# Changing a minibinder against an HTH asnC-type protein

Our target was the HTH asnC-type domain-containing protein from Actinomycetes.

Target sequence: MSQHTLDELDRAILRQLEDDGRRAFREIARNLGSSEATVRARVKRLQDLNILRIVAFADPERLGDSQLALVFLTVDPARHQAVVDTLTEMPEITYVSTLLGRSDICAEVGSANNAELWAFLNQHVSAIEGVRTTETISICKVHKLRYGTPSKE

Starting binder: GSSPAAQENLYRGFLRALIILFHQNGFDLDPELAEKVWEKSGPTGEHAFEVMDRLAKYIKEKGNPTPEEANEEFAKIMEEVMKES

The two are predicted to dock like this:
Amino acid sequence: MSQHTLDELDRAILRQLEDDGRRAFREIARNLGSSEATVRARVKRLQDLNILRIVAFADPERLGDSQLALVFLTVDPARHQAVVDTLTEMPEITYVSTLLGRSDICAEVGSANNAELWAFLNQHVSAIEGVRTTETISICKVHKLRYGTPSKE
Amino acid sequence: GSSPAAQENLYRGFLRALIILFHQNGFDLDPELAEKVWEKSGPTGEHAFEVMDRLAKYIKEKGNPTPEEANEEFAKIMEEVMKES
């Protein structure tokens, strides 16, 4: 499957963006010894193949957050973009995407603990004008952890 | 992805995409299956993302698979992708 196989440059670009999802293509190109045009073309291809989705940016100070959740929102259609803009400005939000179907927006939320996560969702996300419903799914990191799966709640 | 932090971020992206796919289609992700796919995917998770793409196509073409059908196909696609690599 050669057309879907990541080459070394593709993987290097993914590493740059996983480190900082807001890193400018010019900076990525400089770091990797490539051109901005090349990086932009590769990112577009990765997005077109559904390998890469970049819609939200993490504050670098939040990269160590220990509790993650996906919040699925339904919103008033007239408020959709405004809700996205509001979510994108929140430092607790590390990812935002527009969806088709059951829910309209997915946001990834990082927090130091479950209590702060709950407070943030109820006090800030649910309070955004135009948000009709929220549904939250906790993300359990199962990499060699002995206590956690999502189903143990 | 060679660093532990880079691998964790790639897994986070894979898991997020898979949860979104299952949520939008109204069924629960089997977390043990997601972990198995990731463990077998190589250092950059490229096999896991190929599995995701094929699963999304299956769900779209099937229209409304049961959770059992979706999870069985997920496992089948995982085996197919790993053999092709």

Every structure and every effect on binding here came from computation, not from an experiment.

## Arg16Asn + Glu46Trp

Arg16Asn + Glu46Trp, when placed in the starting binder, shifted predicted binding very unfavorably. Arg16, on the binder's first helix, had rested against target Leu70 and Tyr95 and formed a salt bridge with Glu108. Binder Glu46, on the third helix, had no lasting contact.

The design gave no reliable pose, so we could only infer that short, neutral asparagine might not replace arginine's reach and charge. The starting binder remained the reference, meaning the best design so far, on which each new one was built.

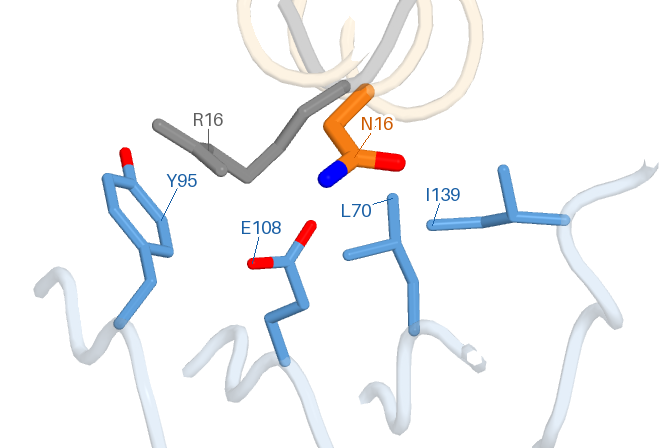
Arg16Asn overlaid on the earlier pose, with the old side chain gray, the new one orange, and target Leu70, Tyr95 and Glu108 blue. Dashes in these pictures mark polar contacts in a single prediction; the description keeps to bonds found in a majority of the models.

## Glu35Asp + Glu50Asp

In mutant Glu35Asp + Glu50Asp, predicted binding was greatly diminished. Neither glutamate, on the second and third helices respectively, had steadily touched the target, and the design could not be placed with confidence. Contacts offered no explanation, though aspartate generally suits helices less well.

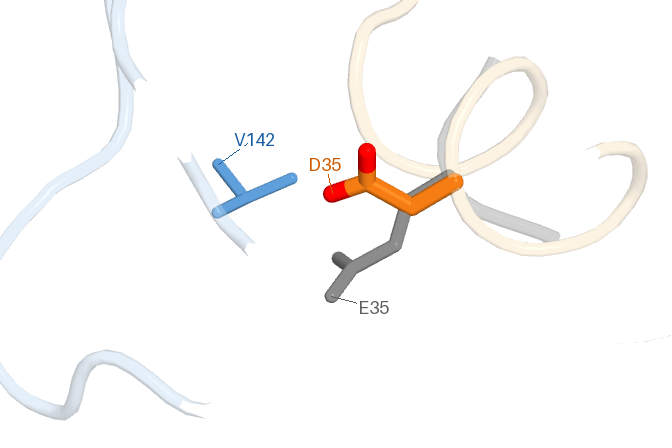
Glu35Asp overlaid on the earlier pose, near target Val142.

## Asn9Leu + Glu35Leu

With Asn9Leu + Glu35Leu, the binder was predicted to bind about as tightly, and the reference stood. Position 9, on the first helix, lost a faint contact with target Glu18, while binder Leu35 met target His143 in a shifted pose.

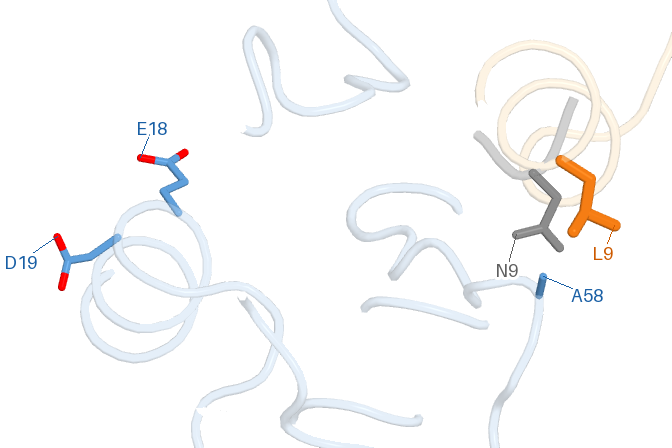
Asn9Leu with target Glu18, Asp19 and Ala58.

## Tyr11Ser + Gln24Tyr

The bottom line on Tyr11Ser + Gln24Tyr was far poorer predicted binding. On the first helix, Tyr11 had leaned on target Val142. Binder Gln24 had nestled against target Leu99, Arg102 and Ser103, hydrogen bonding to the backbone of Leu100 and Ser103. No dependable pose emerged, and losing either the ring at 11 or the amide at 24 could have mattered.

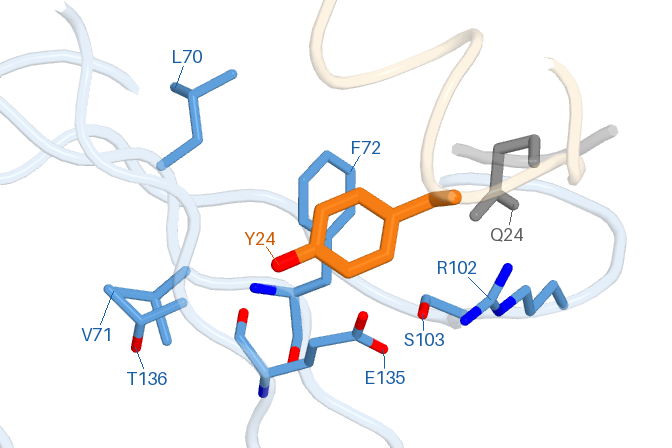
Gln24Tyr overlaid on the earlier pose, near target Phe72, Arg102 and Ser103.

## Glu8Tyr + Pro31Gln

Given Glu8Tyr + Pro31Gln, predicted binding rose sharply. The pose moved, and position 8, on the first helix, traded a salt bridge with target Lys141 for packing against Pro60. On the second helix, where proline had made no steady contact, Gln31 touched target Cys140 and hydrogen bonded to the backbone of Ser138 and Cys140.

Aromatic rings sit well against proline, and an amide can pair with exposed backbone, so either change could have helped. This design became the reference.

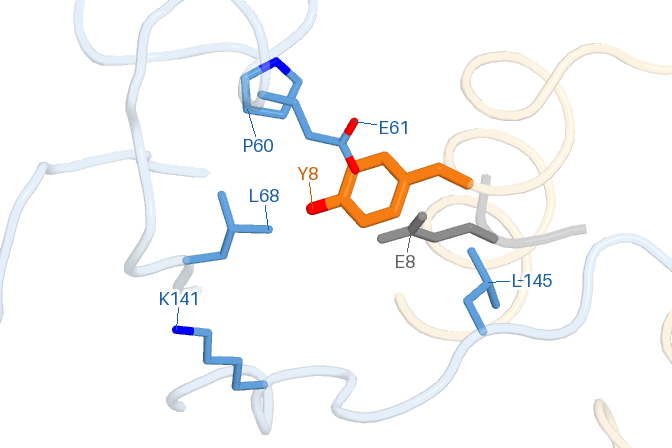
Glu8Tyr with target Pro60, Glu61 and Lys141.

## Asp53Lys

Predicted binding after Asp53Lys was on par with that of the reference. Neither residue at this third-helix position engaged the target steadily, which probably explained why reversing the charge mattered little. The change was not kept.

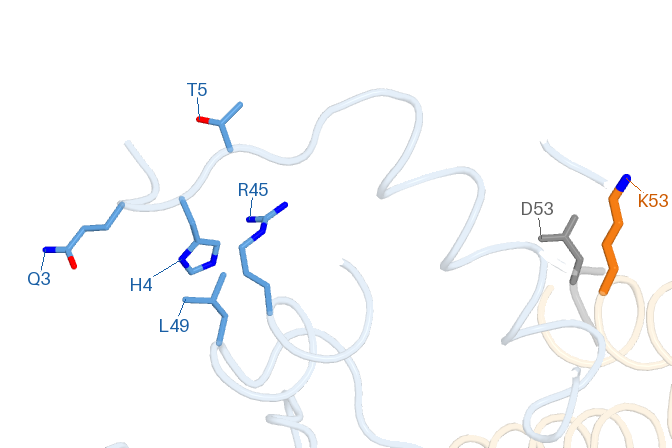
Asp53Lys with target Gln3, His4 and Arg45.

## Asn9Glu + Phe27Ile

Asn9Glu + Phe27Ile, when placed in the reference, shifted modelled binding very unfavorably. Binder Asn9 had only grazed target Phe57, and Phe27, in a binder loop, had only grazed target Arg102. The design had no trustworthy pose, and such faint contacts did not explain so large a loss.

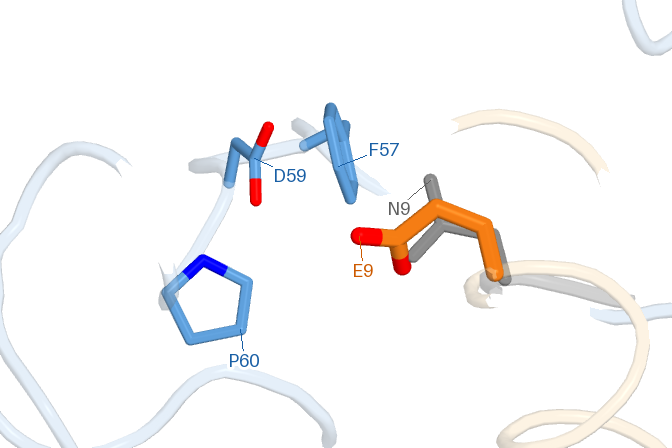
Asn9Glu overlaid on the earlier pose, near target Phe57, Asp59 and Pro60.

## Gly13Gln + Glu35Val

In mutant Gly13Gln + Glu35Val, computed binding was enhanced. Glu35 had merely brushed target Lys144, whereas Val35 made a hydrophobic contact with target Val142. Position 13 stayed off the target, although replacing glycine may have steadied the first helix.

Elsewhere, binder Pro4 reached target Phe57, and binder Arg12 lost its hydrogen bond to target Thr94. We could not divide the credit, and both changes entered the reference.

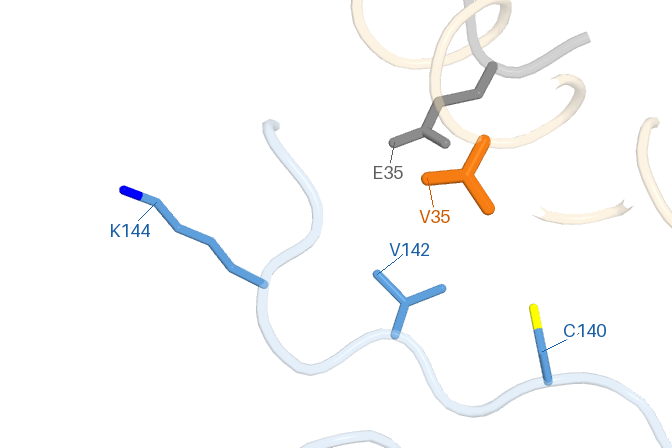
Glu35Val with target Cys140, Val142 and Lys144.

## Gln7Arg + Gln31Lys

With Gln7Arg + Gln31Lys, the binder was expected to bind less tightly. Gln7, on the first helix, had touched target Tyr147 and Gly148 and hydrogen bonded to the latter's backbone. Arginine lay against target Arg146 and Tyr147 without that bond.

Binder Lys31 kept the bond to target Ser138 but lost Cys140, perhaps because lysine, unlike glutamine, can only donate hydrogen bonds. Binder Trp38 also left target Leu145, and the reference stood.

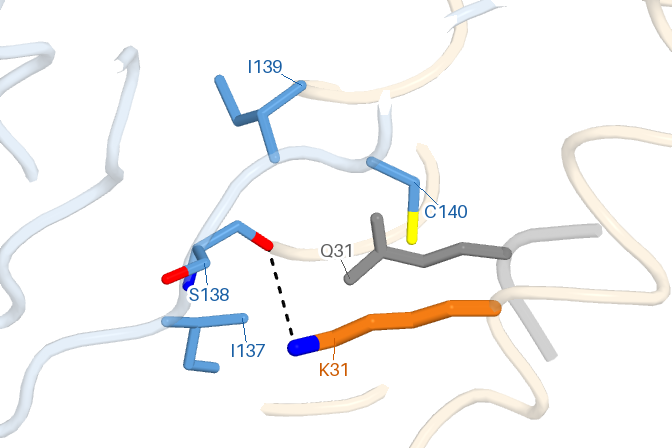
Gln31Lys with target Ser138, Ile139 and Cys140.

## Gln24Tyr

For Gln24Tyr alone, the bottom line was much poorer predicted binding. Tyrosine rested on target Leu100 and Gly101 but made neither of glutamine's backbone hydrogen bonds. Binder Arg12 regained target Thr94, while binder Trp38 lost target Leu145. The bulky ring probably fitted this target loop badly, which could also have contributed to the earlier Tyr11Ser + Gln24Tyr result.

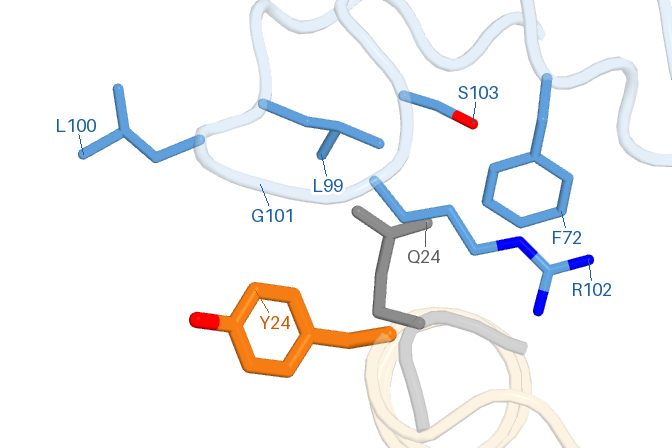
Gln24Tyr with target Phe72 and Leu99 through Ser103.

## His23Trp

Given His23Trp, modelled binding stayed about level. Like histidine at this first-helix position, tryptophan packed against target Phe72, Arg102, Glu135 and Ile137, with a backbone hydrogen bond to Arg102 and another hydrogen bond to Ser103. Binder Gln24 lost its packing against that serine. The larger ring apparently did the same job, and the reference kept histidine.

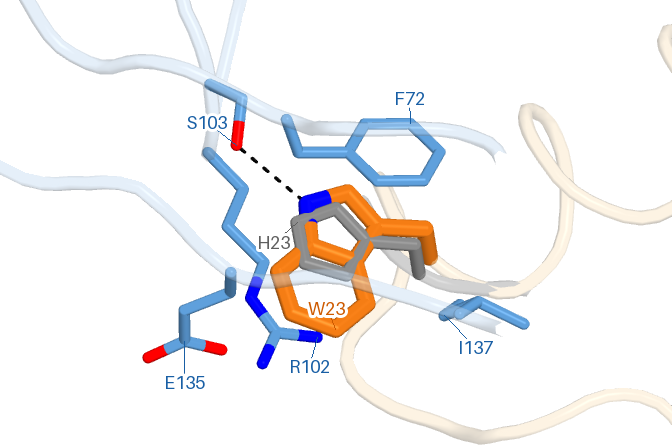
His23Trp among target Phe72, Arg102, Ser103, Glu135 and Ile137.

## Ala5Ser + Tyr8Glu

Computed binding after Ala5Ser + Tyr8Glu was worse than that of the reference. Early in the first helix, Ala5 and Tyr8 had both touched target Phe57, and the tyrosine had also covered target Pro60. In the altered pose, Ser5 had no stable partner, Glu8 skimmed target Glu61, and binder Pro4 lost Phe57. These polar replacements seemed ill suited to a hydrophobic patch.

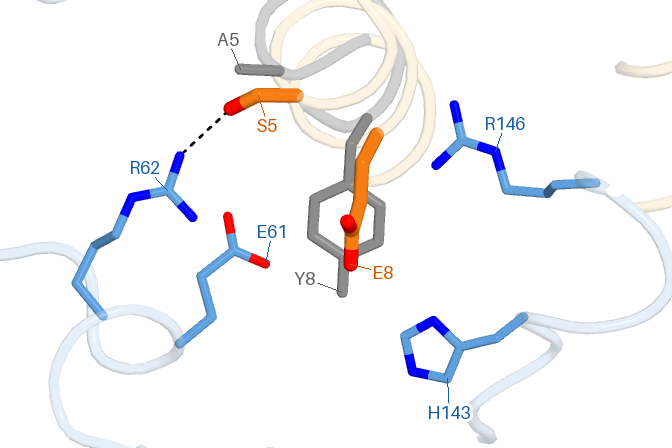
Ala5Ser + Tyr8Glu, with the old binder overlaid on the new pose, near target Glu61, Arg62, His143 and Arg146.

## Ala5Ile + Arg16Trp

Placing Ala5Ile + Arg16Trp in the reference shifted predicted binding far downward. Trp16 kept target Leu70 and Tyr95 and added packing against Glu108 and Ile139, but a hydrogen bond replaced the salt bridge to Glu108.

The pose moved, bringing binder Gln13 onto target Leu52, while binder positions 4, 5 and 8 came off the target's Phe57 and Pro60 patch. Either the missing charge or the added bulk could have been responsible.

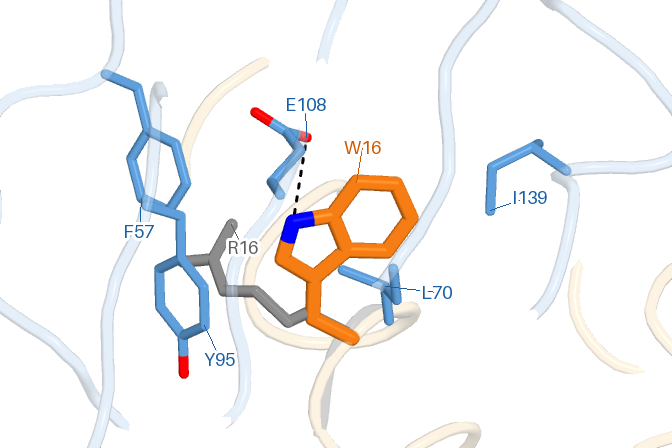
Arg16Trp, with the old binder overlaid on the new pose, near target Leu70, Tyr95, Glu108 and Ile139.

## Ala5Tyr + Phe27Gln

In mutant Ala5Tyr + Phe27Gln, predicted binding was roughly preserved. Position 5 still lay against target Phe57, and position 27 still just reached target Arg102. Very different side chains made much the same contacts, and the reference was unchanged.

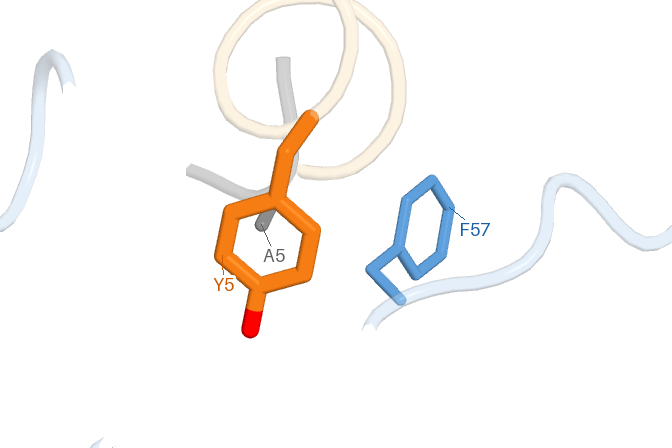
Ala5Tyr beside target Phe57.

## Pro43Ile

With Pro43Ile, the modelled binder appeared to bind about as tightly. This loop position lost target Gly148, and as the pose moved, binder Pro4, Ala5 and Tyr8 left target Phe57. Meanwhile, binder Glu46 formed a salt bridge with target Arg15, and binder Phe49 met target Leu6 and Leu14. Gains may have offset losses, and proline stayed.

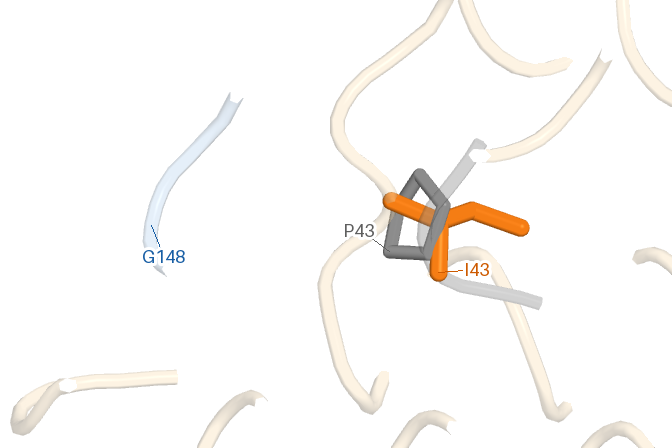
Pro43Ile with target Gly148.

## Tyr8Leu + Arg12Lys

The verdict on Tyr8Leu + Arg12Lys was poorer computed binding. Leu8 held target Phe57 but lost Pro60, while Lys12, on the first helix, kept the salt bridge to target Glu108. Binder Pro4 and Trp38 lost target Phe57 and Leu145, respectively. Reduced packing was a plausible cause, though we could not separate the two changes.

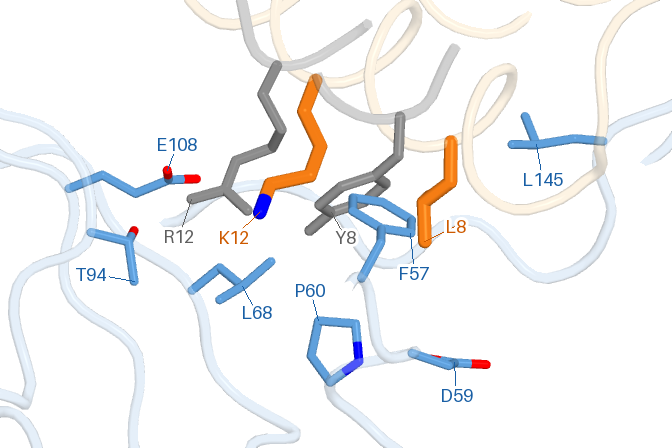
Tyr8Leu + Arg12Lys with target Phe57, Pro60 and Glu108.

## Phe27Leu

Given Phe27Leu, predicted binding rose, and this design became the reference. Leucine, like phenylalanine, hardly touched target Arg102, and binder Pro4 lost target Phe57, so contacts did not explain the gain. Leucine may simply have suited the binder's own loop.

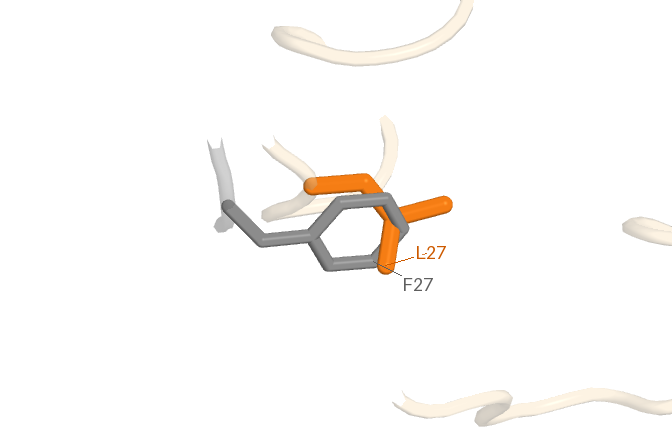
Phe27Leu, with no target residue near enough to draw.

## Gln24Met

Modelled binding after Gln24Met was comparable to that of the reference, which kept glutamine. Methionine gave up the backbone hydrogen bonds but retained target Leu99, Arg102 and Ser103 and added Gly101. Binder Ile20 lost target Leu99. Recall that tyrosine had lost the same bonds and fared far worse, so a slender, flexible shape probably mattered more here than the bonds themselves.

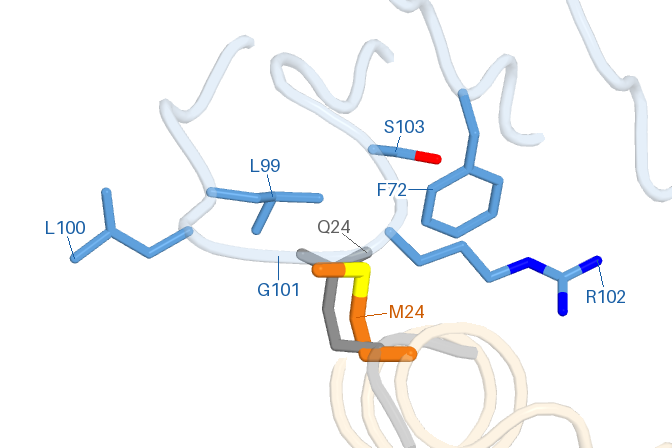
Gln24Met with target Leu99, Gly101, Arg102 and Ser103.

## Arg12Pro + Glu39Leu

Arg12Pro + Glu39Leu, when placed in the reference, shifted predicted binding unfavorably. Position 12 lost its salt bridge to target Glu108, and proline may also have distorted the helix. Position 39, on the second helix, moved from target Arg146 to Leu145, and binder His23 lost target Ile137 as the pose changed. Neither change was kept.

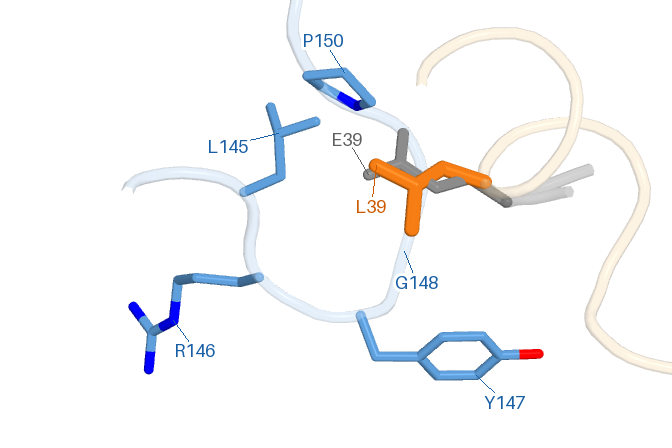
Glu39Leu, with the old binder overlaid on the new pose, near target Leu145, Arg146 and Tyr147.

## Glu8Tyr + Gly13Gln + Phe27Leu + Pro31Gln + Glu35Val

The best design carried these five changes. It had a confidently modelled interface and was predicted to bind far better than the starting binder.

Its sequence: GSSPAAQYNLYRQFLRALIILFHQNGLDLDQELAVKVWEKSGPTGEHAFEVMDRLAKYIKEKGNPTPEEANEEFAKIMEEVMKES

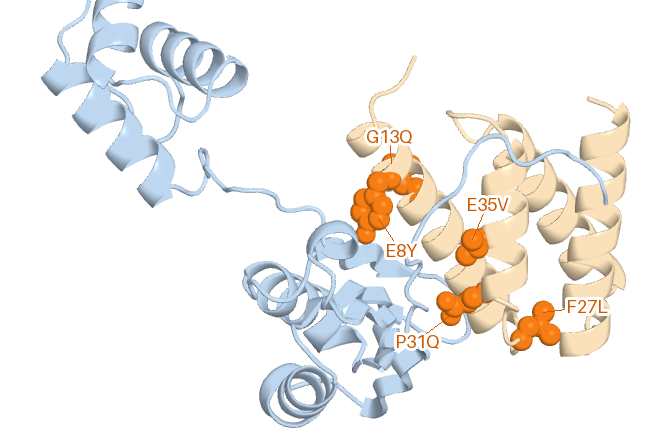
The whole final complex, with the target pale blue, the binder pale orange and the changed side chains as orange spheres.

So what did this target want? The predictions favored a first helix lying across the target's strands. Binder Ile19 covered target Leu70, Phe72 and Ile137, and binder Ile20 covered Phe72, Leu99 and Cys106, although neither isoleucine was varied. Binder Arg12 and Arg16 supplied positive charge to target Glu108. Against the target loop around Arg102, position 23 accepted histidine or tryptophan, and position 24 accepted flexible glutamine or methionine.

Around that core, the favored binder placed tyrosine at 8 against target Pro60, glutamine at 31 along the backbone of target Ser138 and Cys140, and valine at 35 against target Val142, though each arrived with a second change. Leucine at 27 improved the prediction on its own.

The predictions argued most directly against tyrosine at 24. From paired changes, they also cautioned against removing the positive charge at 12 or 16, or replacing the binder's Tyr8, Tyr11 or Gln31.